Client: Which surface of the target does this nanobody cover? The target is the transcriptional regulator MntR from Akkermansiaceae.

Target sequence: MSTPFTRLSRSAEDYLEAIGHLCRESGKAQVSDVAAMLNVKKPSVTAAVHQLAEEGLITYRRYAPIELTERGKQYADRVIQSHRILQRFLVEIAGLTPERAEIAACSMEHILTFEEIDDMGARLEQQS

Starting nanobody: EVQLVESGGGLVQAGGSLRLSCVASGIAVYLEVLAWYRQPPGNERDWVATIYSRMIGYADSVKGRFTVSRDNAKNTLYLQMNSLEPEDTATYYCWDRMNKIWGQGTLVTVSS

The two are predicted to dock like this:
């Protein structure tokens, strides 16, 4: 059984996705890497990192890499999964190009609940 | 089945450019978390770059010189490598994180 997540702000989710991405691929997430990935300035990253740490999603110490907590890993995976479901739904059902679906999914994923997106995913599997 | 096939490797002089391709089958590249890794001779695979949705990340050693992109119509991931250095010599692999599939690799040799 999955634990329900209260949706964070759009920007907080983007930061968490970037951190999760860097941790999995490079083994570490540095503030400078997150800043580059999201095309934002380092102070903005630092502020977001402190907020995410307060939410129990990451751990952060000055001069050390950012690390995901177990809850943070689960949340990041949930957001990534939801984005993927929306992209697939928009292309396969709504007939959008992959390029249009990418833009639309980024907006929709913050409007719909995780549960609603899961239901969209279930409908995709029924079409198979 | 999911397959990733890299191409475009070769011998190039320092300061030169190459574009690597990774053609995918069995998946749609626009849905995936795709990455380039490289394995220098006698070393471990090192992360180079990742693309997911509109997010792109690069290792410090390649920032400003390498660009990752994809062509959804051709179902292909690209790595444009500019200002190549001898230290970039490696076998380059594409990686699909969701399916945990590696390509076979393409060798890039940068001579001084």
């Amino acid at each position: 059984m999955s634990t329900p997540f209260t949706r964070l702000s759009r920007s907080a989710e983007d930061y968490l996705e970037a951190i999760g991405h860097l941790c999995r691929e490079s083994g570490k997430a540095q503030v400078s890497d997150v800043a580059a990935m999201l095309n934002v300035k380092k102070p903005s990253v630092t502020a977001a990192v402190h907020q995410l740490a307060e939410e129990g999603l990451i751990t952060y110490r000055r001069y050390a890499p950012i690390e995901l907590t177990e809850r943070g890993k689960q949340y990041a995976d949930r957001v990534i999964q939801s984005h993927r479901i929306l992209q697939r739904f928009l292309v396969e059902i709504a007939g959008l190009t992959p390029e249009r679906a990418e833009i639309a999914a980024c907006s929709m994923e913050h409007i719909l609940t995780f549960e609603e997106i899961d239901d969209m995913g279930a409908r995709l599997e029924q079409q198979s | 089945e999911v397959q990733l096939v890299e191409s475009g490797g070769g011998l190039v002089q320092a300061g030169g450019s190459l574009r690597l391709s990774c053609v995918a089958s069995g998946i749609a590249v626009y849905l995936e978390v795709l990455a380039w890794y490289r394995q220098p001779p006698g070393n471990e695979r090192d992360w180079v770059a990742t693309i997911y949705s509109r997010m792109i990340g690069y290792a410090d050693s390649v920032k400003g010189r390498f660009t990752v992109s994809r062509d959804n119509a051709k179902n292909t991931l690209y790595l444009q490598m500019n200002s190549l250095e001898p230290e970039d010599t490696a076998t380059y692999y594409c990686w699909d994180r969701m399916n945990k599939i590696w390509g076979q690799g393409t060798l890039v040799t940068v001579s001084s």

Consultant: It covers a largely helical surface. Numbering sequentially along each chain, one part includes the target's Glu17, His21, Arg24 and Glu25, and another runs from Ile80 to Glu102. The binder uses all three CDR loops and some framework. Every complex here is a model, and every binding outcome is a prediction drawn from it, with nothing measured.

Client: What does Arg54→Glu in the binder's CDR2 do?

Consultant: It is expected to reduce affinity sharply. Arg54 lies against target Glu102 and hydrogen-bonds to it through the backbone, though it also sits near the positive target Arg10. The variant has no reliable pose, but repulsion between the glutamates is a plausible cause.

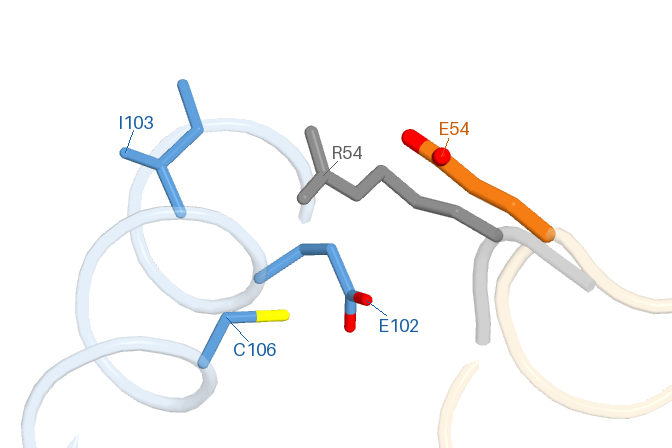
Arg54→Glu beside target Glu102, Ile103 and Cys106, with the old side chain gray, the new one orange and target residues blue. Throughout, dashed lines are the polar contacts of just the one model drawn; some don't hold up in repeat predictions, and the text doesn't count them.

Client: And Glu32→Ser in CDR1 with Thr50→Asp in CDR2?

Consultant: That variant comes out behind in the prediction, with its placement uncertain. Serine cannot keep Glu32's salt bridge to target Arg84, and aspartate brings negative charge where Thr50 touches target Glu25. Either could hurt.

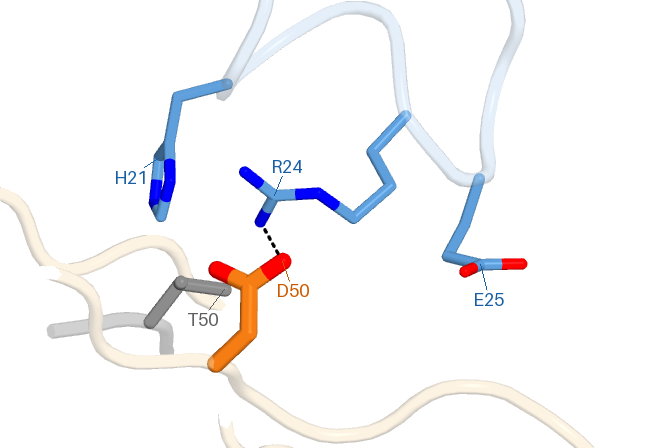
Thr50→Asp near target His21, Arg24 and Glu25.

Client: What about Tyr52→Phe in CDR2 with Arg97→Glu in CDR3?

Consultant: The predicted effect is strongly negative. Tyr52 rests against target His21, Ile80 and His83 and hydrogen-bonds to Ile80's backbone, while Arg97 forms a salt bridge with target Glu25. No dependable pose emerges, but removing the hydroxyl and reversing the charge could break both polar links.

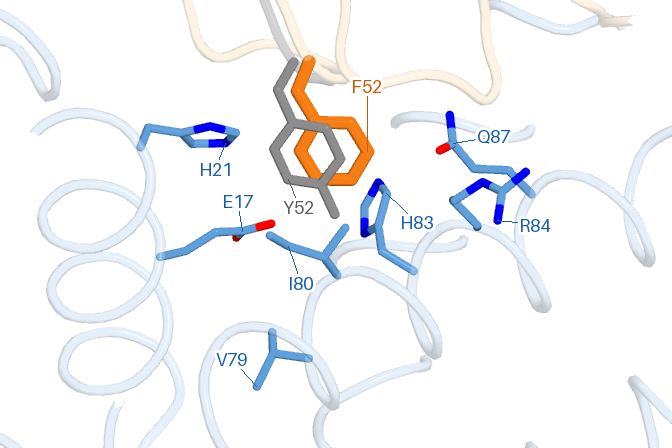
Tyr52→Phe among target His21, Ile80 and His83.

Client: How does Arg54→Gly fare alone?

Consultant: It is predicted to bind worse. Glycine has no side chain to lay against target Glu102 and may loosen the loop, though the model is too uncertain to confirm either.

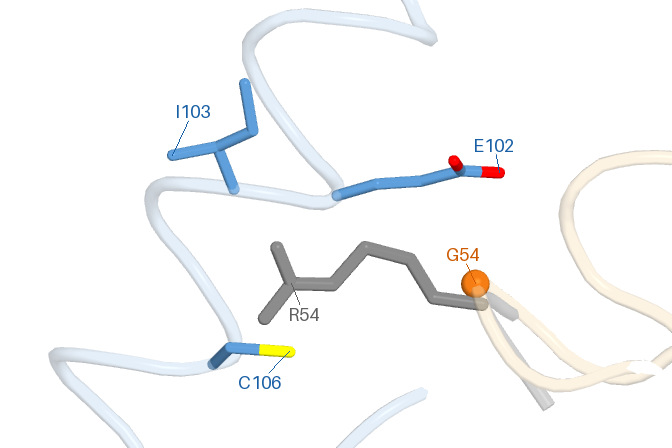
Arg54→Gly beside target Glu102, Ile103 and Cys106.

Client: Suppose CDR2 takes Thr50→Val and Gly57→Asp?

Consultant: The pair is expected to reduce affinity. Valine removes a hydroxyl beside target Glu25, and aspartate adds bulk and charge where Gly57 only grazes target Met37. Without a trustworthy pose, the cause stays open.

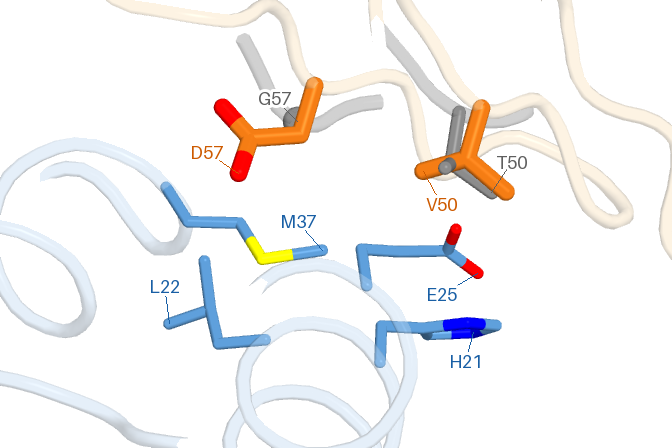
Thr50→Val and Gly57→Asp with target Glu25 and Met37.

Client: And Ala28→Asp in CDR1 with Met98→Phe in CDR3?

Consultant: The predicted effect is negative, and the binder finds no settled position. Ala28 has no lasting contact and Met98 just brushes target Arg84, so the old contacts explain little.

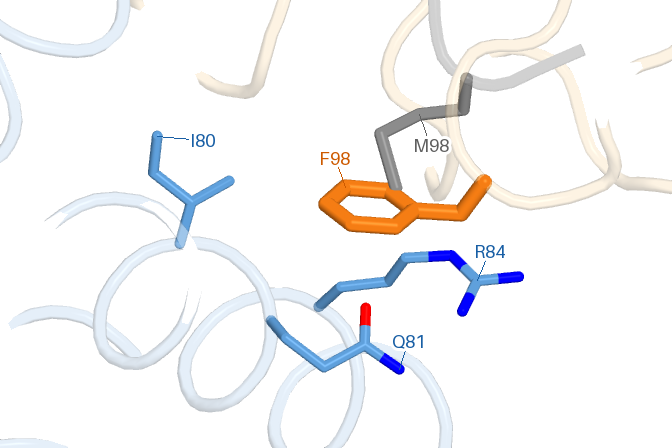
Met98→Phe near target Ile80, Gln81 and Arg84.

Client: What happens with Tyr30→Asn in CDR1 and Ser53→Thr in CDR2?

Consultant: They come out far behind in the prediction. Tyr30 covers target Gln87, Val91 and Pro98, and Ser53 hydrogen-bonds to target His83. The new pose is unreliable, but asparagine may cover that partly hydrophobic patch poorly, or threonine's methyl may crowd the histidine.

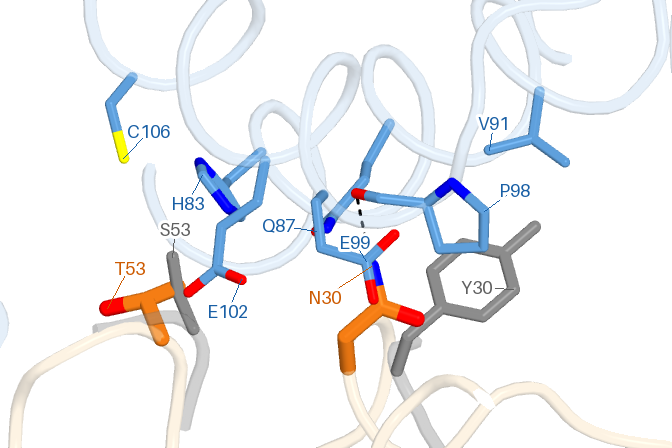
Tyr30→Asn and Ser53→Thr with target His83, Gln87, Val91 and Pro98.

Client: How about Arg54→Lys with Arg97→Glu?

Consultant: This variant is predicted to bind much worse, with no clear docking. Lysine keeps the positive charge near target Glu102, while Glu97 again turns an attraction to target Glu25 into possible repulsion. That makes Glu97 a suspect, although it is never tested alone.

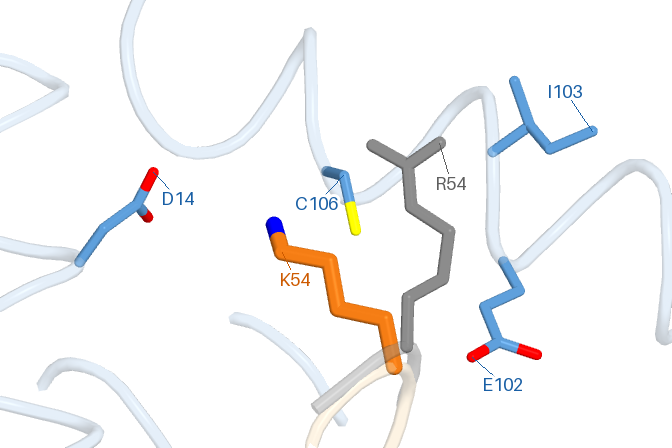
Arg54→Lys near target Asp14, Glu102 and Ile103.

Client: And Glu32→Tyr with Tyr52→Thr?

Consultant: They are expected to reduce affinity greatly. Tyrosine cannot form the salt bridge to target Arg84, and threonine is probably too short to span target His21, Ile80 and His83. These are inferences from the old contacts, since the new arrangement is unresolved.

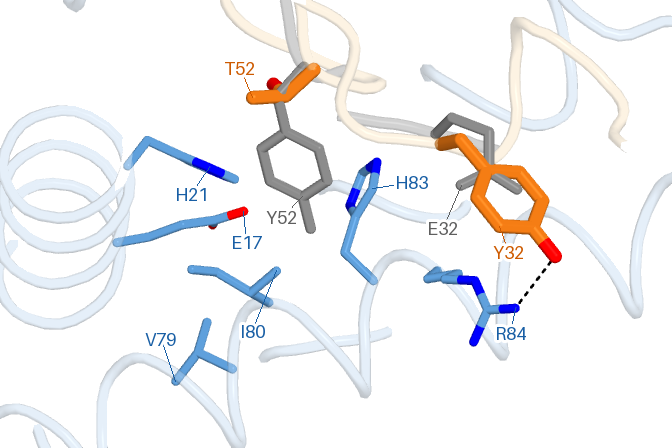
Glu32→Tyr and Tyr52→Thr with target His21, Ile80, His83 and Arg84.

Client: What do Tyr30→Gly and Ser53→Asn do?

Consultant: The predicted effect is heavily negative, without a credible pose. Glycine removes the ring that covers target Val91 and Pro98, a likely cost, while asparagine lengthens the side chain facing target His83.

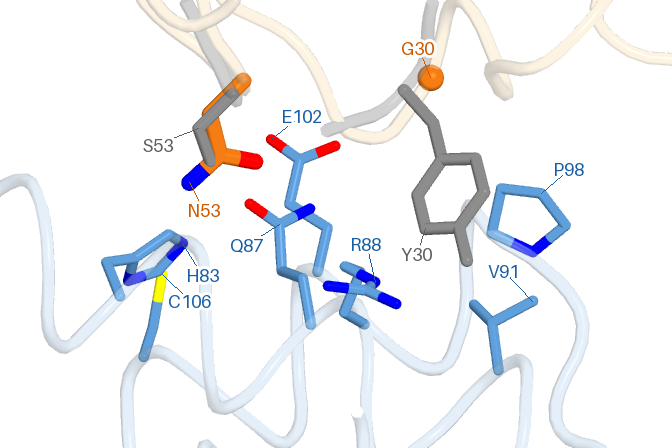
Tyr30→Gly and Ser53→Asn with target His83, Gln87, Val91 and Pro98.

Client: How do Tyr30→Trp and Tyr52→Arg compare?

Consultant: They come out far ahead in the prediction, giving the best design so far, and both carry forward. Trp30 keeps the backbone hydrogen bond to target Gln87 and lays a larger ring on Gln87, Val91 and Pro98. Arg52 gives up target Ile80, still touches His21 and His83, and gains a hydrogen bond to His83 and a salt bridge to Glu17. Binder Thr50 also gains a hydrogen bond to target Glu25. Broader coverage and charge pairing may both help, but their shares are unknown.

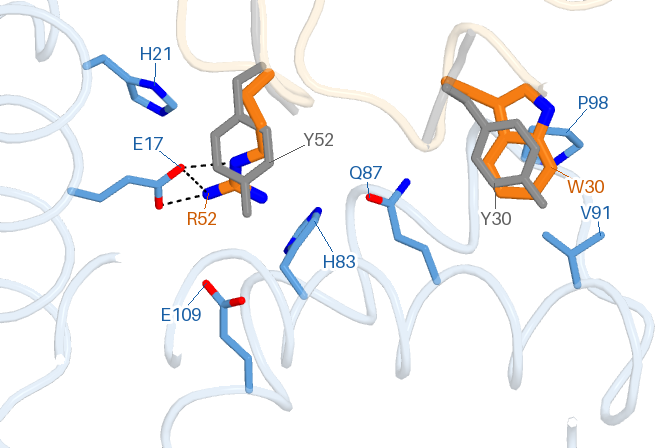
Tyr30→Trp and Tyr52→Arg with target Glu17, His21, His83, Gln87, Val91 and Pro98.

Client: On that design, what does Arg97→Ser do?

Consultant: It is expected to enhance affinity, so it joins the best design so far. Arg97 pairs with target Glu25 but presses against the like-charged target Arg24. Serine loses the salt bridge, keeps a hydrogen bond to target His21, nestles against that ring and adds a backbone hydrogen bond to Arg24. The pose shifts, moving binder Trp47 from target Glu25 and Ser26 toward Asp33 and Ala36. A small neutral residue probably relieves repulsion without opposing Glu25.

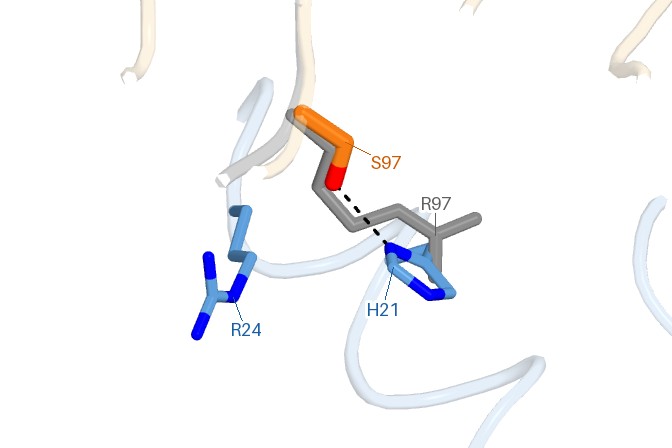
Arg97→Ser beside target His21 and Arg24, with the old binder laid onto the new pose.

Client: And Arg54→Ala with Ser97→Ile?

Consultant: That variant is predicted to bind far worse, and its pose is doubtful. Alanine shortens a side chain now touching target Glu102 and Ile103. Isoleucine replaces serine's hydroxyl with branched bulk beside target His21, which may fit badly.

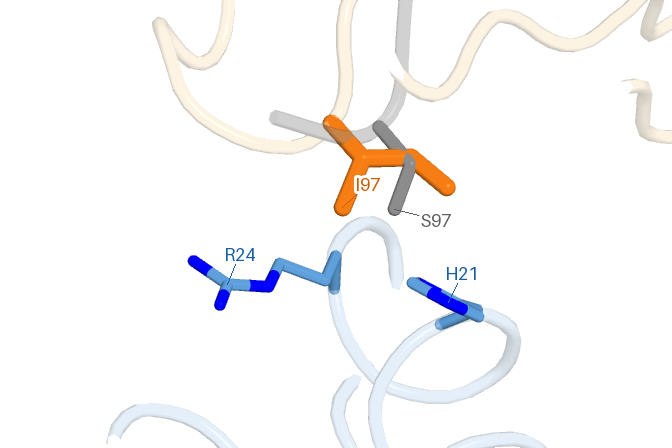
Ser97→Ile beside target His21 and Arg24.

Client: What about Met98→Gln?

Consultant: It comes out behind in the prediction. In the best design so far, Met98 leans on target Ile80 and Arg84. Glutamine keeps Ile80 and the backbone hydrogen bond to target Arg24 but loses Arg84, suggesting that flexible, nonpolar methionine fits this spot better.

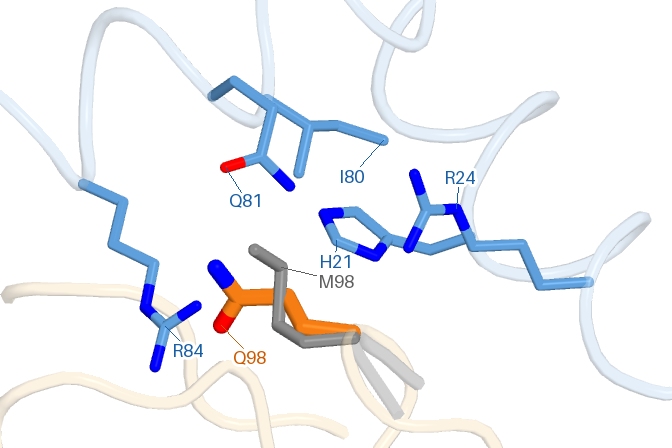
Met98→Gln near target Arg24, Ile80 and Arg84.

Client: How do Ser53→Asn and Lys100→Arg in CDR3 fare together?

Consultant: Predicted binding is about the same, so neither is kept. Asn53 retains the hydrogen bond to target His83 and adds close contact with it. Arg100 touches target Arg24 as lysine does, but brings the like charges close, and binder Met98 loses its backbone hydrogen bond there. The effects may cancel. Asparagine's apparent tolerance here also points toward Gly30 in their earlier shared loss.

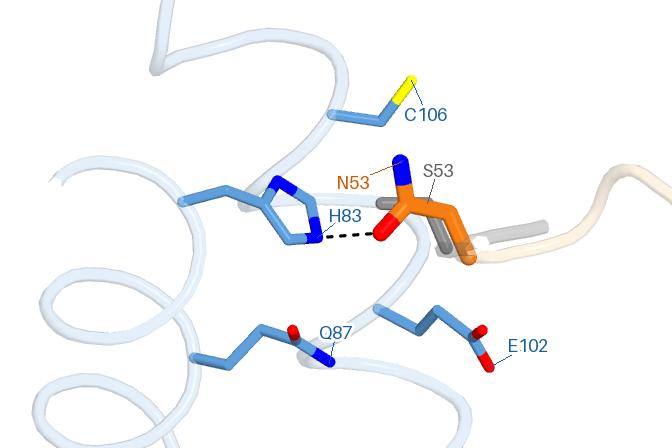
Ser53→Asn near target His83, Gln87 and Glu102.

Client: And Arg54→Met with Trp95→Asn in CDR3?

Consultant: The predicted effect is strongly negative. Met54 keeps target Ile103 but loses Glu102. Trp95 lies across target Arg24 and Glu25, whereas asparagine hardly reaches Glu25. Binder Ser97 and Met98 also lose their backbone hydrogen bonds to Arg24, so the large ring may brace CDR3, though neither swap is isolated.

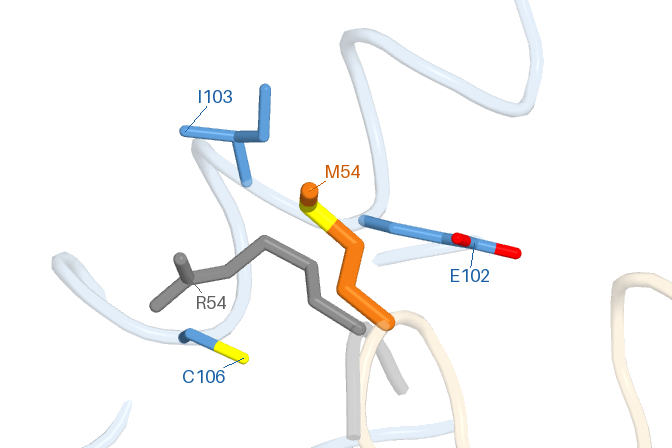
Arg54→Met beside target Glu102, Ile103 and Cys106.

Client: What happens with Arg54→Gly and Met55→Arg in CDR2?

Consultant: The pair is predicted to bind better and becomes the best design so far. Gly54 gives up target Ile103 and only skims Glu102. Met55 has no stable contact by this stage, and Arg55 sits near the like-charged target Arg10. Framework Lys63 gains a hydrogen bond to target Asn39, but the contacts do not readily explain the improvement. Gly54 alone fares worse in the starting design, so its effect may depend on its neighbours.

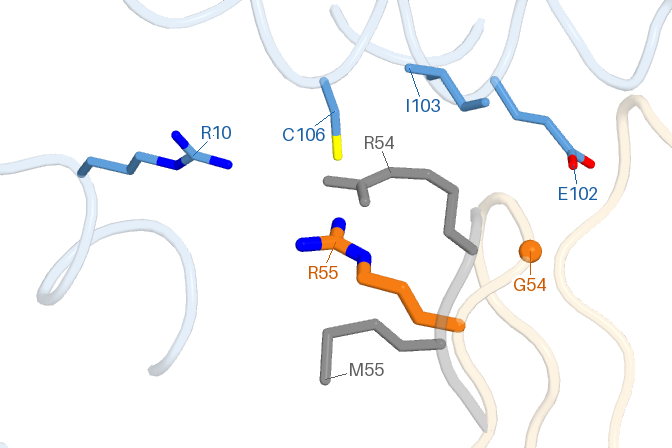
Arg54→Gly and Met55→Arg with target Arg10, Glu102 and Ile103.

Client: And Leu31→Pro in CDR1 with Arg52→Trp?

Consultant: They are expected to reduce affinity steeply. Proline loses Leu31's contacts with target Arg84 and Arg88, and binder Trp30 lets go of target Gln87 and Val91, perhaps because proline distorts the loop. Trp52 touches target Glu17, Ala18, Met37 and Leu38 but forfeits the Glu17 salt bridge. A new salt bridge from binder Arg55 to target Asp14 evidently fails to compensate.

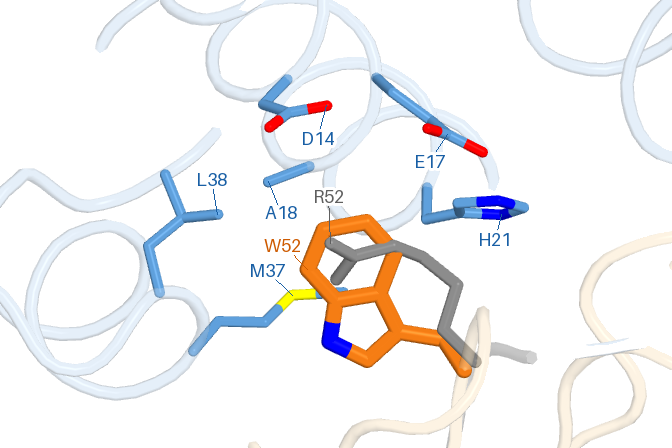
Arg52→Trp among target Glu17, Ala18, Met37 and Leu38.

Client: Which design is best overall?

Consultant: The one carrying Tyr30→Trp, Tyr52→Arg, Arg54→Gly, Met55→Arg and Arg97→Ser. It is predicted to bind far better than the start, with a confidently modelled interface.

Final nanobody: EVQLVESGGGLVQAGGSLRLSCVASGIAVWLEVLAWYRQPPGNERDWVATIRSGRIGYADSVKGRFTVSRDNAKNTLYLQMNSLEPEDTATYYCWDSMNKIWGQGTLVTVSS

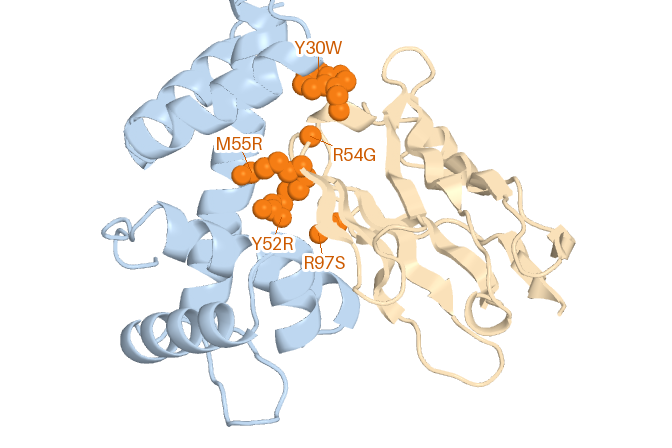
The whole final complex, with the target pale blue, the binder pale orange and side chains that differ from the start as orange spheres.

Client: So what does this target want from a binder?

Consultant: In CDR1, the predictions favor a large aromatic at position 30 over target Gln87, Val91 and Pro98, leucine at 31 against Arg84 and Arg88, and an acid at 32 paired with Arg84. In CDR2, they favor arginine at 52 reaching target Glu17 and a small hydrogen-bonding residue at 53 for His83. Gly54 is favored only in combination with Arg55.

In CDR3, they favor tryptophan at 95 across target Arg24 and Glu25, small neutral serine at 97 beside His21, and methionine at 98 against Ile80 and Arg84. The framework contributes too: Trp47 lies on target Leu22, Ala36 and Met37, while Arg45 and Arg70 pair with target Glu25 and Glu102.

The predictions argue against an acid at 54 and glutamine at 98. Less certainly, because the evidence comes from paired swaps, they disfavor shrinking the aromatics at 30 or 95, proline at 31, losing the acid at 32, and placing acids near target Glu25.